# Designing a minibinder against methylthioribulose 1-phosphate dehydratase

The target is methylthioribulose 1-phosphate dehydratase from Algiphilus.

Target sequence: MGGLRSAPDSSIQELPIVNIAAITDQLISAGHLLHRRGWVPASGGNFSARLASDRLLVTSSGCHKGELSAADFMLVDMQGNAAEDTPRRASAESLLHCAIYRMDASAAAVLHTHSVPATVLSRALEAGVILRDYELLKILDGISTHEISVEIPIFDNDQNMTRLSTVIEEAMRQGRGRHGFLIRGHGLYAWGSSVAEARYRVEALEFLFDCEWQSQLGEARQQ

Starting binder, our first reference: PPRDYSDADAAELREIFRELVREALGSLDGVTPEAFDEGFQAMRAMSDEERVKFFLRVLRAAR

Backbone model:
Amino acid sequence: MGGLRSAPDSSIQELPIVNIAAITDQLISAGHLLHRRGWVPASGGNFSARLASDRLLVTSSGCHKGELSAADFMLVDMQGNAAEDTPRRASAESLLHCAIYRMDASAAAVLHTHSVPATVLSRALEAGVILRDYELLKILDGISTHEISVEIPIFDNDQNMTRLSTVIEEAMRQGRGRHGFLIRGHGLYAWGSSVAEARYRVEALEFLFDCEWQSQLGEARQQ
Amino acid sequence: PPRDYSDADAAELREIFRELVREALGSLDGVTPEAFDEGFQAMRAMSDEERVKFFLRVLRAAR
């Protein structure tokens, strides 16, 4: 019984024809919508889309996600390194986007936000947010009924993004965080097979986080 | 290396290229069919990486 090494072969499919102008517009529009909700305050948050097997379009560090233009995006590879000759710099958090794309071949867009409900819950709970028996869970991948319990794990924040991405990848390899995850005191990472799908998942999760937080406030008032 | 496109994918890529040219030049006026075809074949011969860099550069300049 020798060791077995099976490499993923051609199971990674070629991406559909990528309309980079449309994707850029979609990310810009997502930024406007998420900003209107108060989920990308100041220079908080970062967005990406997969353009090719080893190329991501990513928001540059320091830009306001409610005021994006095409000039605010840059190309990075799957190691988070700039993949073009540019003075633009990607946030170190782009390493977390790369981790998601490595662990989910269907992911084509990743959105990172900083909402109040997600931030508060990530500090109030230790291991994760348990979302149980909600209709809106059906927006998440592979869920066709409200009669389910979903964990959104909370990872401790770490300014060493290489170390944090390793923790996240290992958790995802073990089946955790496949629907999204929180970074404690920081924010949400969610994704989908399109910018629109990723945005709907952010909206669904934010609604559910607010429900959970309101429920906890209601319980505390009755104590 | 250049990607081998299906007929449907090639048609889609051609429309994406048409829109890019319109954005870069402001209109398609003055672009002969021959010049357009030559440009499309040159773009089609690019690798996915070369094409993505090219499109992004045009978008930044046009927008």

All structures and binding effects here are computed predictions, with none measured in a laboratory.

## Helix 3 against the target's strands

The first variant has leucine in place of the binder's Glu49, which forms a salt bridge with target Arg55, and alanine in place of Val52, which rests on target Ile20 and Leu75. The thing to know about this pair is that it is predicted to weaken the interaction. No reliable bound arrangement emerges. Lost charge pairing, lost nonpolar bulk or both may be responsible.

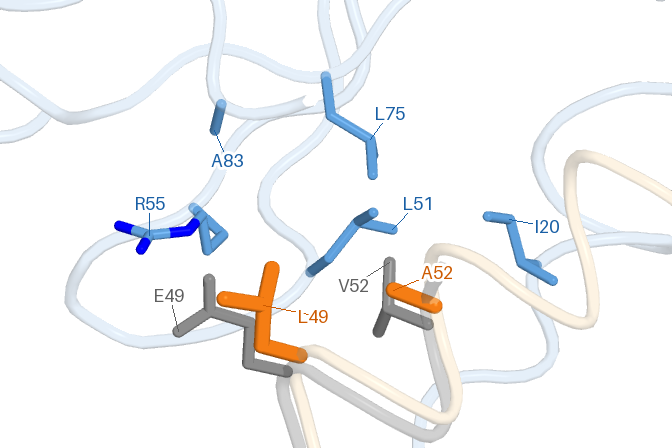
Leucine in place of Glu49 and alanine in place of Val52, with old side chains gray, new ones orange, and target residues including Ile20, Arg55 and Leu75 blue. In every panel, a dashed line is a polar contact in that particular model; a bond that most other predictions lack is treated as absent in the text.

Next comes glutamate in place of Arg60. This arginine hydrogen-bonds to the target's Phe73 backbone, pairs with its Glu84 and lies against its like-charged Arg88. Carrying glutamate, the binder is expected to attach far less firmly. Its placement becomes uncertain, plausibly because glutamate cannot donate that hydrogen bond and would repel Glu84.

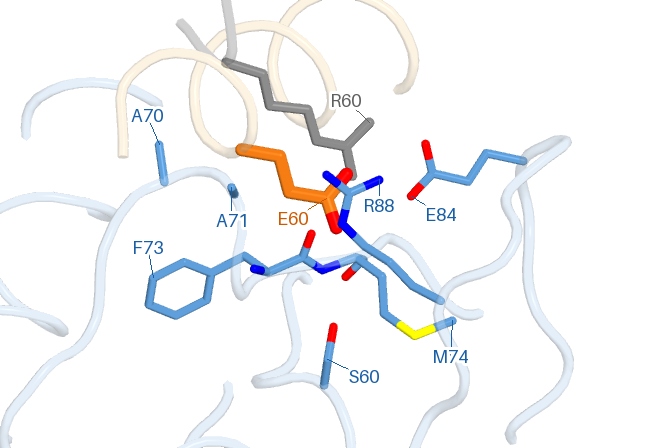
Glutamate in place of Arg60, overlaid on the reference pose near target Phe73, Glu84 and Arg88.

Now put isoleucine in place of Val52, beside target Ile20 and Leu75. Against the target, this edit makes for a better predicted binder, which becomes the reference. Isoleucine keeps those contacts and reaches target Leu51 and Arg55, suggesting that its extra carbon fills spare room. Binder Lys53 also gains a hydrogen bond to the target's Ala83 backbone.

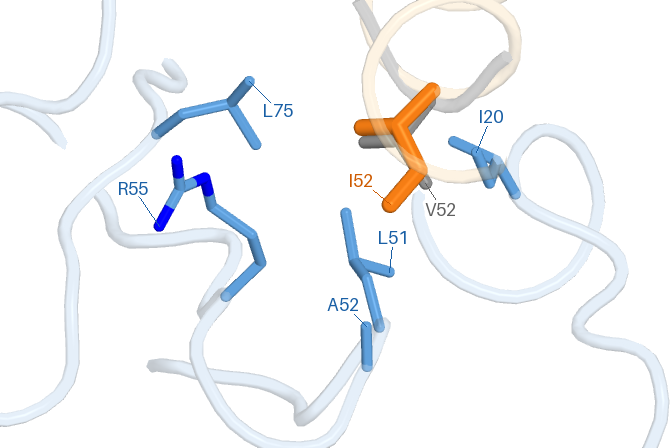
Isoleucine in place of Val52, among target Ile20, Leu51, Arg55 and Leu75.

Methionine in place of Ile52 changes the side chain touching target Ile20, Leu51, Arg55 and Leu75. Set against the reference for predicted binding, it is a tie, and isoleucine stays. Methionine loses Leu75 and the binder's Lys53 hydrogen bond disappears, while binder Leu56 gains target Met74. These changes may roughly cancel.

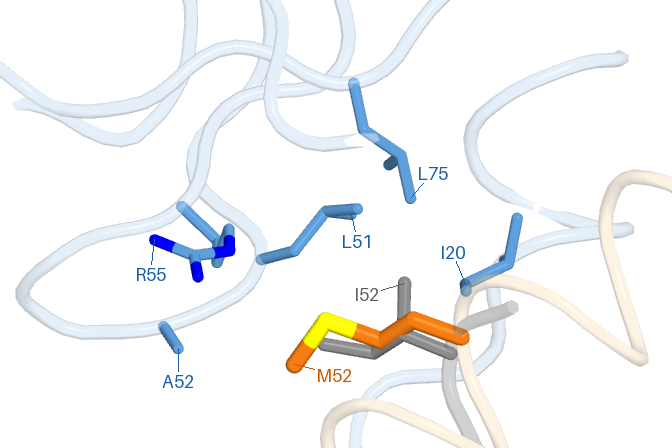
Methionine in place of Ile52, with target Ile20, Leu51, Arg55 and Leu75.

Another variant combines methionine in place of Ile52 with isoleucine in place of Leu13, a helix 1 residue touching target Ile17. As modelled, it binds less strongly than the reference. Ile13 keeps its contact, but Met52 touches only target Leu51 and Arg55, and the binder shifts, its Arg3, Tyr5 and Asp9 losing contacts with target Leu15 or Ile17. Since methionine alone is neutral, the altered branching at position 13, alone or in combination, is the likely cause.

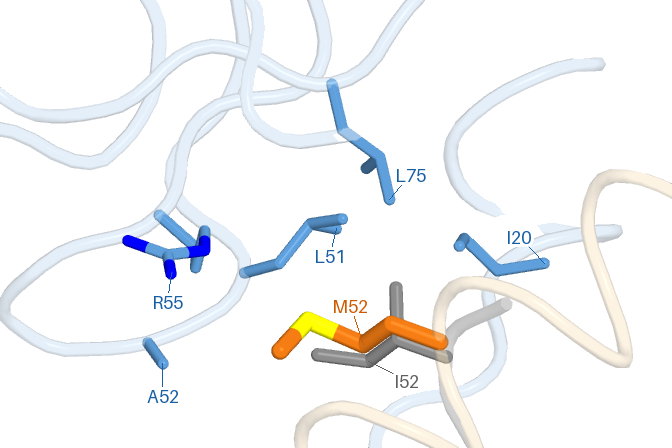
Methionine in place of Ile52 in the paired variant, near target Ile20, Leu51 and Arg55.

Consider phenylalanine in place of Glu49, the partner of target Arg55. I'd call this edit a predicted loser for binding. The ring lies against target Arg55 and Ala83, while binder Lys53 loses its hydrogen bond and binder Leu56 loses contact with target Ile20. Aromatic packing seems a poor substitute for the salt bridge.

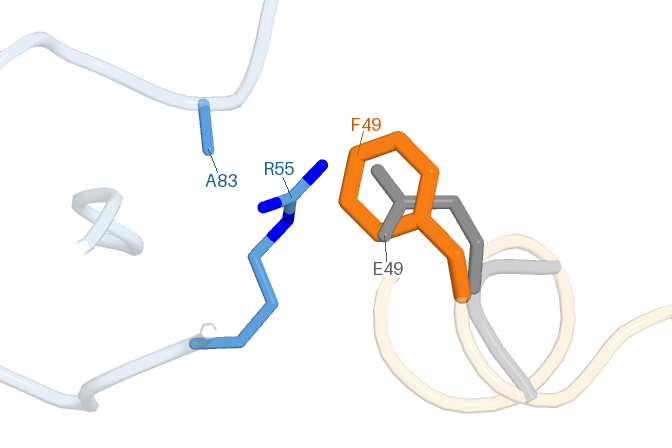
Phenylalanine in place of Glu49, beside target Arg55 and Ala83.

## Helix 1 and the N-terminal loop

Arginine in place of Glu23 reverses the charge of a helix 1 residue that has no lasting target contact. The thing to know here is that the edit strengthens the computed interaction, so it is carried forward. Arg23 forms a salt bridge with target Asp25. That attraction apparently outweighs the contacts lost between binder Arg3, Lys53 and Leu56 and target Glu14, Ala83 and Ile20, respectively.

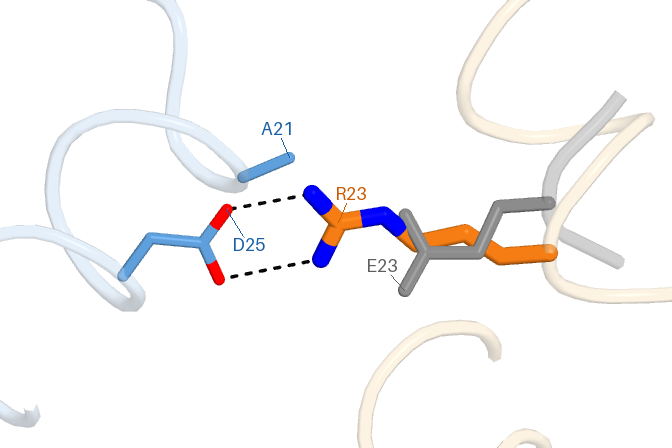
Arginine in place of Glu23, near target Ala21 and Asp25.

The next variant has glutamine in place of Asp9, which touches target Ile17, and threonine in place of the C-terminal Arg63, which has no stable partner in this reference. Carrying both, the binder is predicted to attach more firmly, and it becomes the reference. Gln9 keeps Ile17, meets target Glu14 and hydrogen-bonds to the backbone of target Leu15, a residue that binder Arg3 now also leans on. Thr63 touches target Ser69. The longer, neutral amide may suit the target's loop, but neither edit can be credited alone.

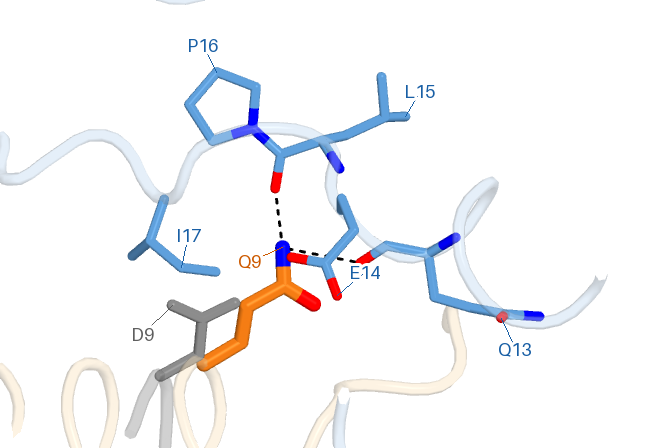
Glutamine in place of Asp9, along target Glu14, Leu15 and Ile17.

Threonine in place of Gln9 shortens the side chain spanning target Glu14, Leu15 and Ile17. In the prediction, this variant binds less strongly than the reference. Thr9 still touches Glu14 and Ile17, and both it and the binder's Ser6 backbone hydrogen-bond to Glu14. However, binder positions 3 and 9 let go of Leu15, and binder Tyr5 leaves Ile17. Reaching the Leu15 backbone appears to matter more than the new bonds.

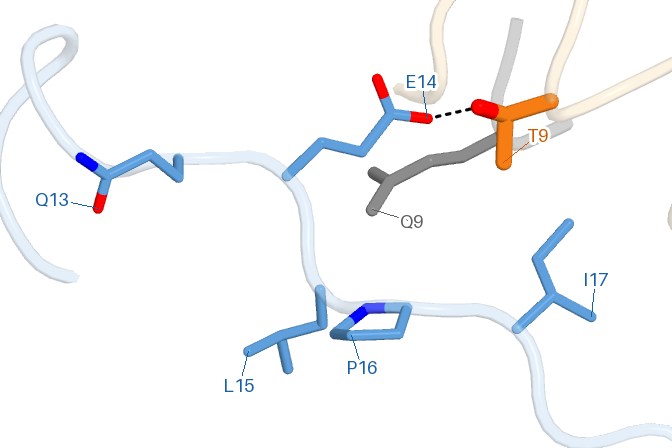
Threonine in place of Gln9, with target Glu14, Leu15 and Ile17.

Now take isoleucine in place of Arg3, a loop residue that rests on target Leu15 and hydrogen-bonds to the backbone there and at Pro16. I'd call it a loser for modelled binding. Ile3 finds no lasting contact, probably because a short hydrocarbon side chain has neither arginine's reach nor its hydrogen-bond donors.

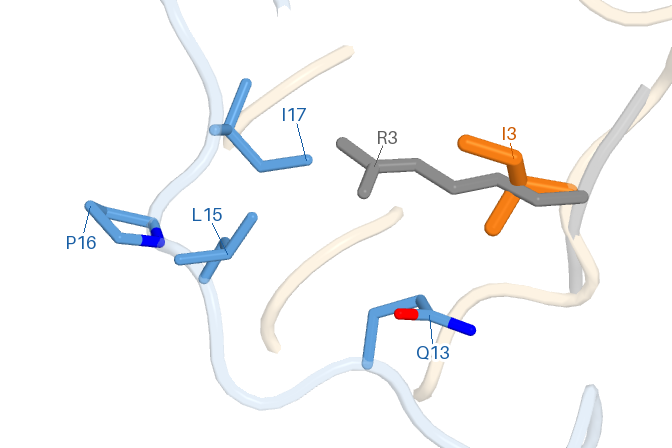
Isoleucine in place of Arg3, near target Leu15 and Pro16.

## The nonpolar face of helix 3

Here serine stands in place of Ile52, which in this reference touches target Ile20, Leu51 and Leu75, and tyrosine in place of Thr63, which touches target Ser69. The thing to know is that together they greatly weaken the predicted interaction. Tyr63 still meets Ser69, whereas Ser52 retains only Leu75. A small polar group probably covers this nonpolar patch badly, although tyrosine may share the blame.

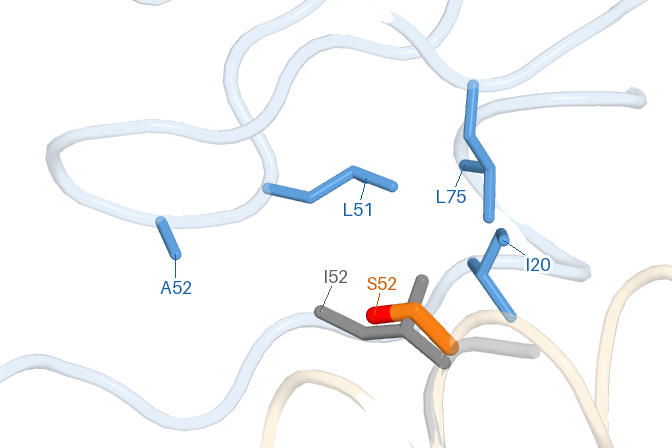
Serine in place of Ile52, facing target Ile20, Leu51 and Leu75.

Leucine in place of Asp4, which has no regular partner, comes with glutamine in place of Leu56, which sits on target Leu57 and Leu75. With these edits, the binder is expected to attach far less firmly. It cannot be placed reliably, so its contacts are unknown. Burying an amide against leucines is a plausible cost, though neither edit is tested alone.

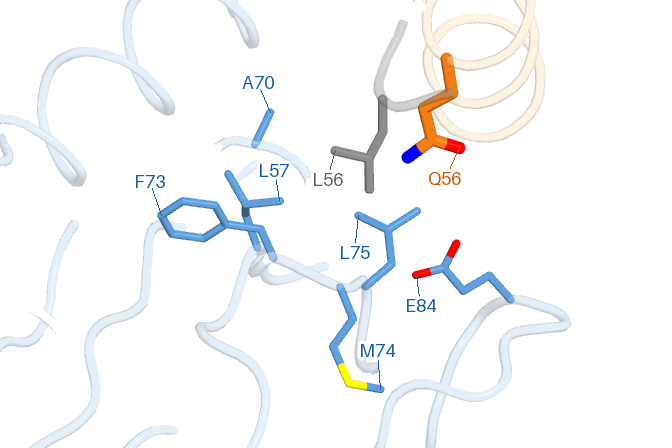
Glutamine in place of Leu56, overlaid on the reference pose near target Leu57, Met74 and Leu75.

Next, glutamate in place of the unengaged Asp4 accompanies valine in place of Ile52, the neighbour of target Ile20, Leu51 and Leu75. The pair makes for a worse predicted binder. Glu4 is likewise unengaged, and Val52 reaches only Leu75. This fits the earlier comparison of valine with isoleucine: valine seems too short.

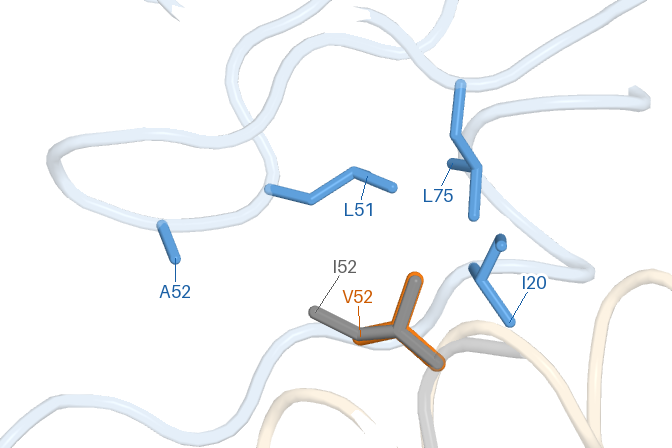
Valine in place of Ile52, with target Ile20, Leu51 and Leu75.

Isoleucine in place of Leu59, which covers target Ile20 and Ala21, is combined with glutamate in place of Arg60, which engages target Phe73, Glu84 and Arg88. In computed binding, the advantage goes to the reference by a wide margin. No dependable pose results. The charge reversal is very damaging by itself, so we learn little about position 59.

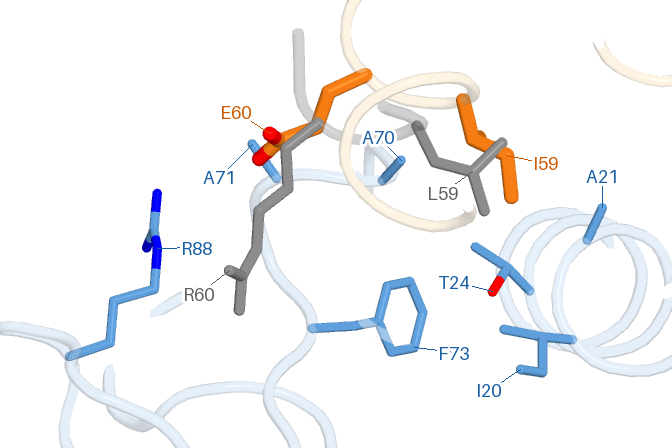
Isoleucine in place of Leu59 and glutamate in place of Arg60, near target Ile20, Ala21, Phe73 and Arg88.

## The loop beside the target's Glu14 to Ile17

Consider leucine in place of Ser6, which only grazes target Glu14. This variant is predicted to bind much less strongly than the reference. Leu6 has no stable partner, and although binder Leu13 gains target Ile17, binder Arg3 loses target Leu15 and binder Tyr5 loses Ile17. Serine often caps the start of a helix, so it may act indirectly by positioning the loop.

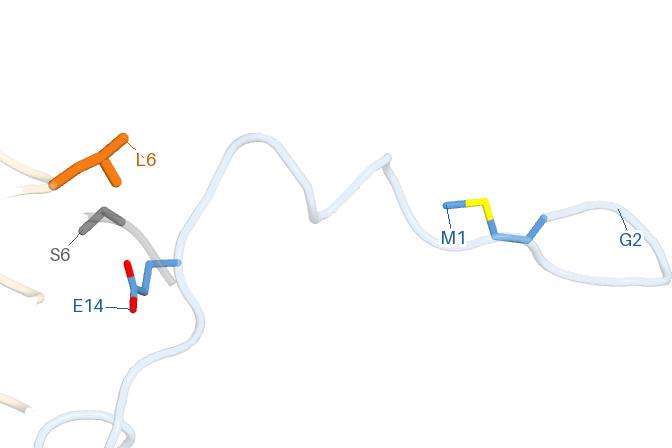
Leucine in place of Ser6, with target Met1, Gly2 and Glu14.

Valine in place of Arg3, which bonds to the target backbone at Leu15 and Pro16, is paired with alanine in place of Glu12, which touches target Ile17. I'd call the combination a loser for predicted binding. Ala12 keeps its contact, but Val3 makes none that lasts. As with isoleucine there, lost hydrogen bonds are a likely cause, though alanine may contribute.

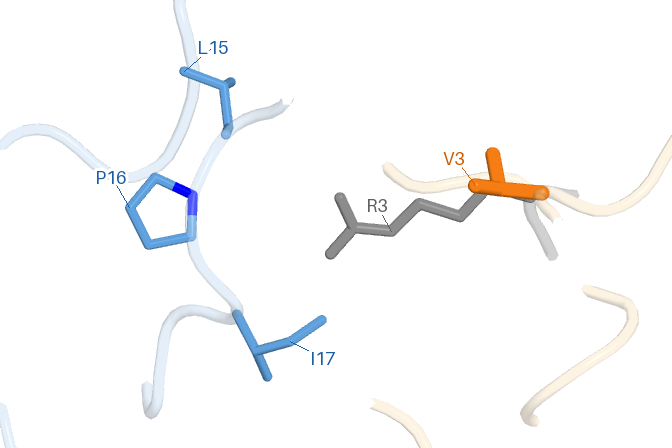
Valine in place of Arg3, beside target Leu15, Pro16 and Ile17.

## Helix 3 around the target's Ile20

Now methionine in place of Ile52, which contacts target Ile20, Leu51 and Leu75, comes with glutamate in place of Phe55, which also rests on Ile20. The thing to know about these edits is that they strengthen the modelled interaction, and both enter the reference. Met52 trades target Leu75 for Arg55, and Glu55 still touches Ile20. Binder Arg51 gains a hydrogen bond to the target's Val18 backbone, binder Leu13 and Lys53 meet target Ile17 and Glu84 respectively, and binder Gln9 leaves target Glu14. Methionine's earlier tie hints that glutamate matters, perhaps by orienting Arg51, but that tie comes from a different reference.

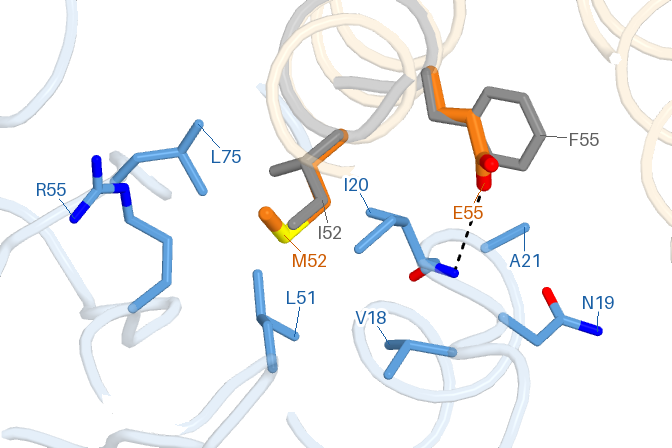
Methionine in place of Ile52 and glutamate in place of Phe55, near target Val18, Ile20, Leu51 and Arg55.

Phenylalanine in place of Met52, which touches target Ile20, Leu51 and Arg55, accompanies aspartate in place of Arg60, which meets target Phe73, Glu84 and Arg88. Carrying these, the binder is predicted to attach far less firmly. Phe52 contacts target Ile20, Leu51 and Ala52. Asp60 touches target Ala71 and pairs with Arg88, but gives up Phe73 and Glu84. The new salt bridge probably cannot repay those losses, although the ring's effect is not isolated.

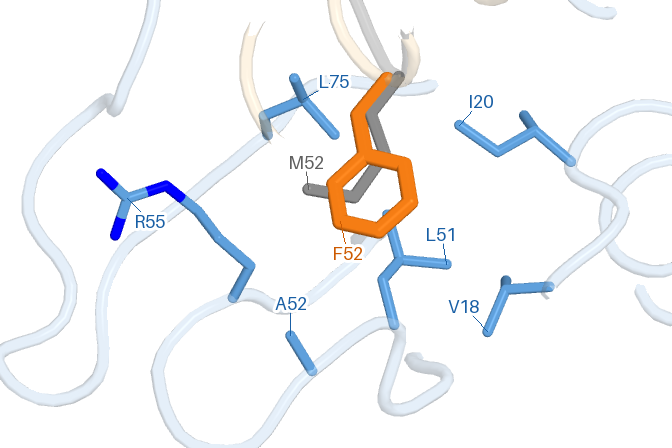
Phenylalanine in place of Met52, among target Ile20, Leu51 and Ala52.

## The whole interface

The best design carries Gln9, Arg23, Met52, Glu55 and Thr63. It is predicted to bind far better than the start, with a confidently modelled interface.

Its sequence: PPRDYSDAQAAELREIFRELVRRALGSLDGVTPEAFDEGFQAMRAMSDEERMKFELRVLRAAT

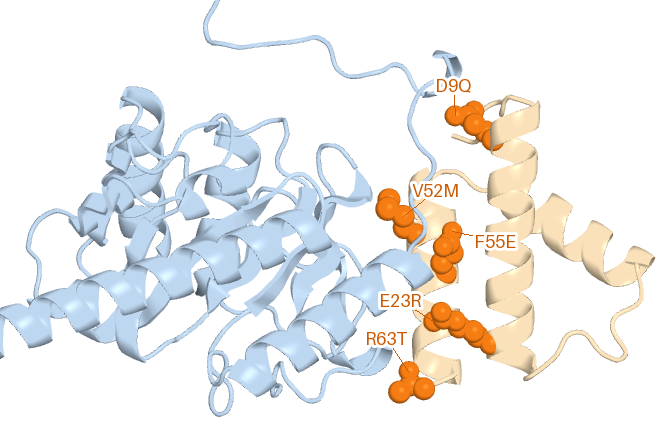
The final complex, with the target pale blue, the binder pale orange and side chains that differ from the start as orange spheres.

On helix 3, the predictions favor sizeable nonpolar side chains over the target's Ile20, Leu51, Leu57 and Leu75: isoleucine or methionine at binder position 52, with leucines retained at 56 and 59. Around this patch they favor complementary charges, pairing binder Arg23, Glu49 and Arg60 with target Asp25, Arg55 and Glu84. Binder Glu55 is favored alongside Met52.

Along the target's Leu15 to Ile17, they favor long hydrogen-bond donors, the binder's Arg3 and Gln9, with serine kept at position 6. In the binder, they argue against an acid at 60, hydrophobic replacements at 3, 6 or 49, and short side chains at 9 or 52. From paired edits only, they also caution against glutamine at 56 and isoleucine at 13.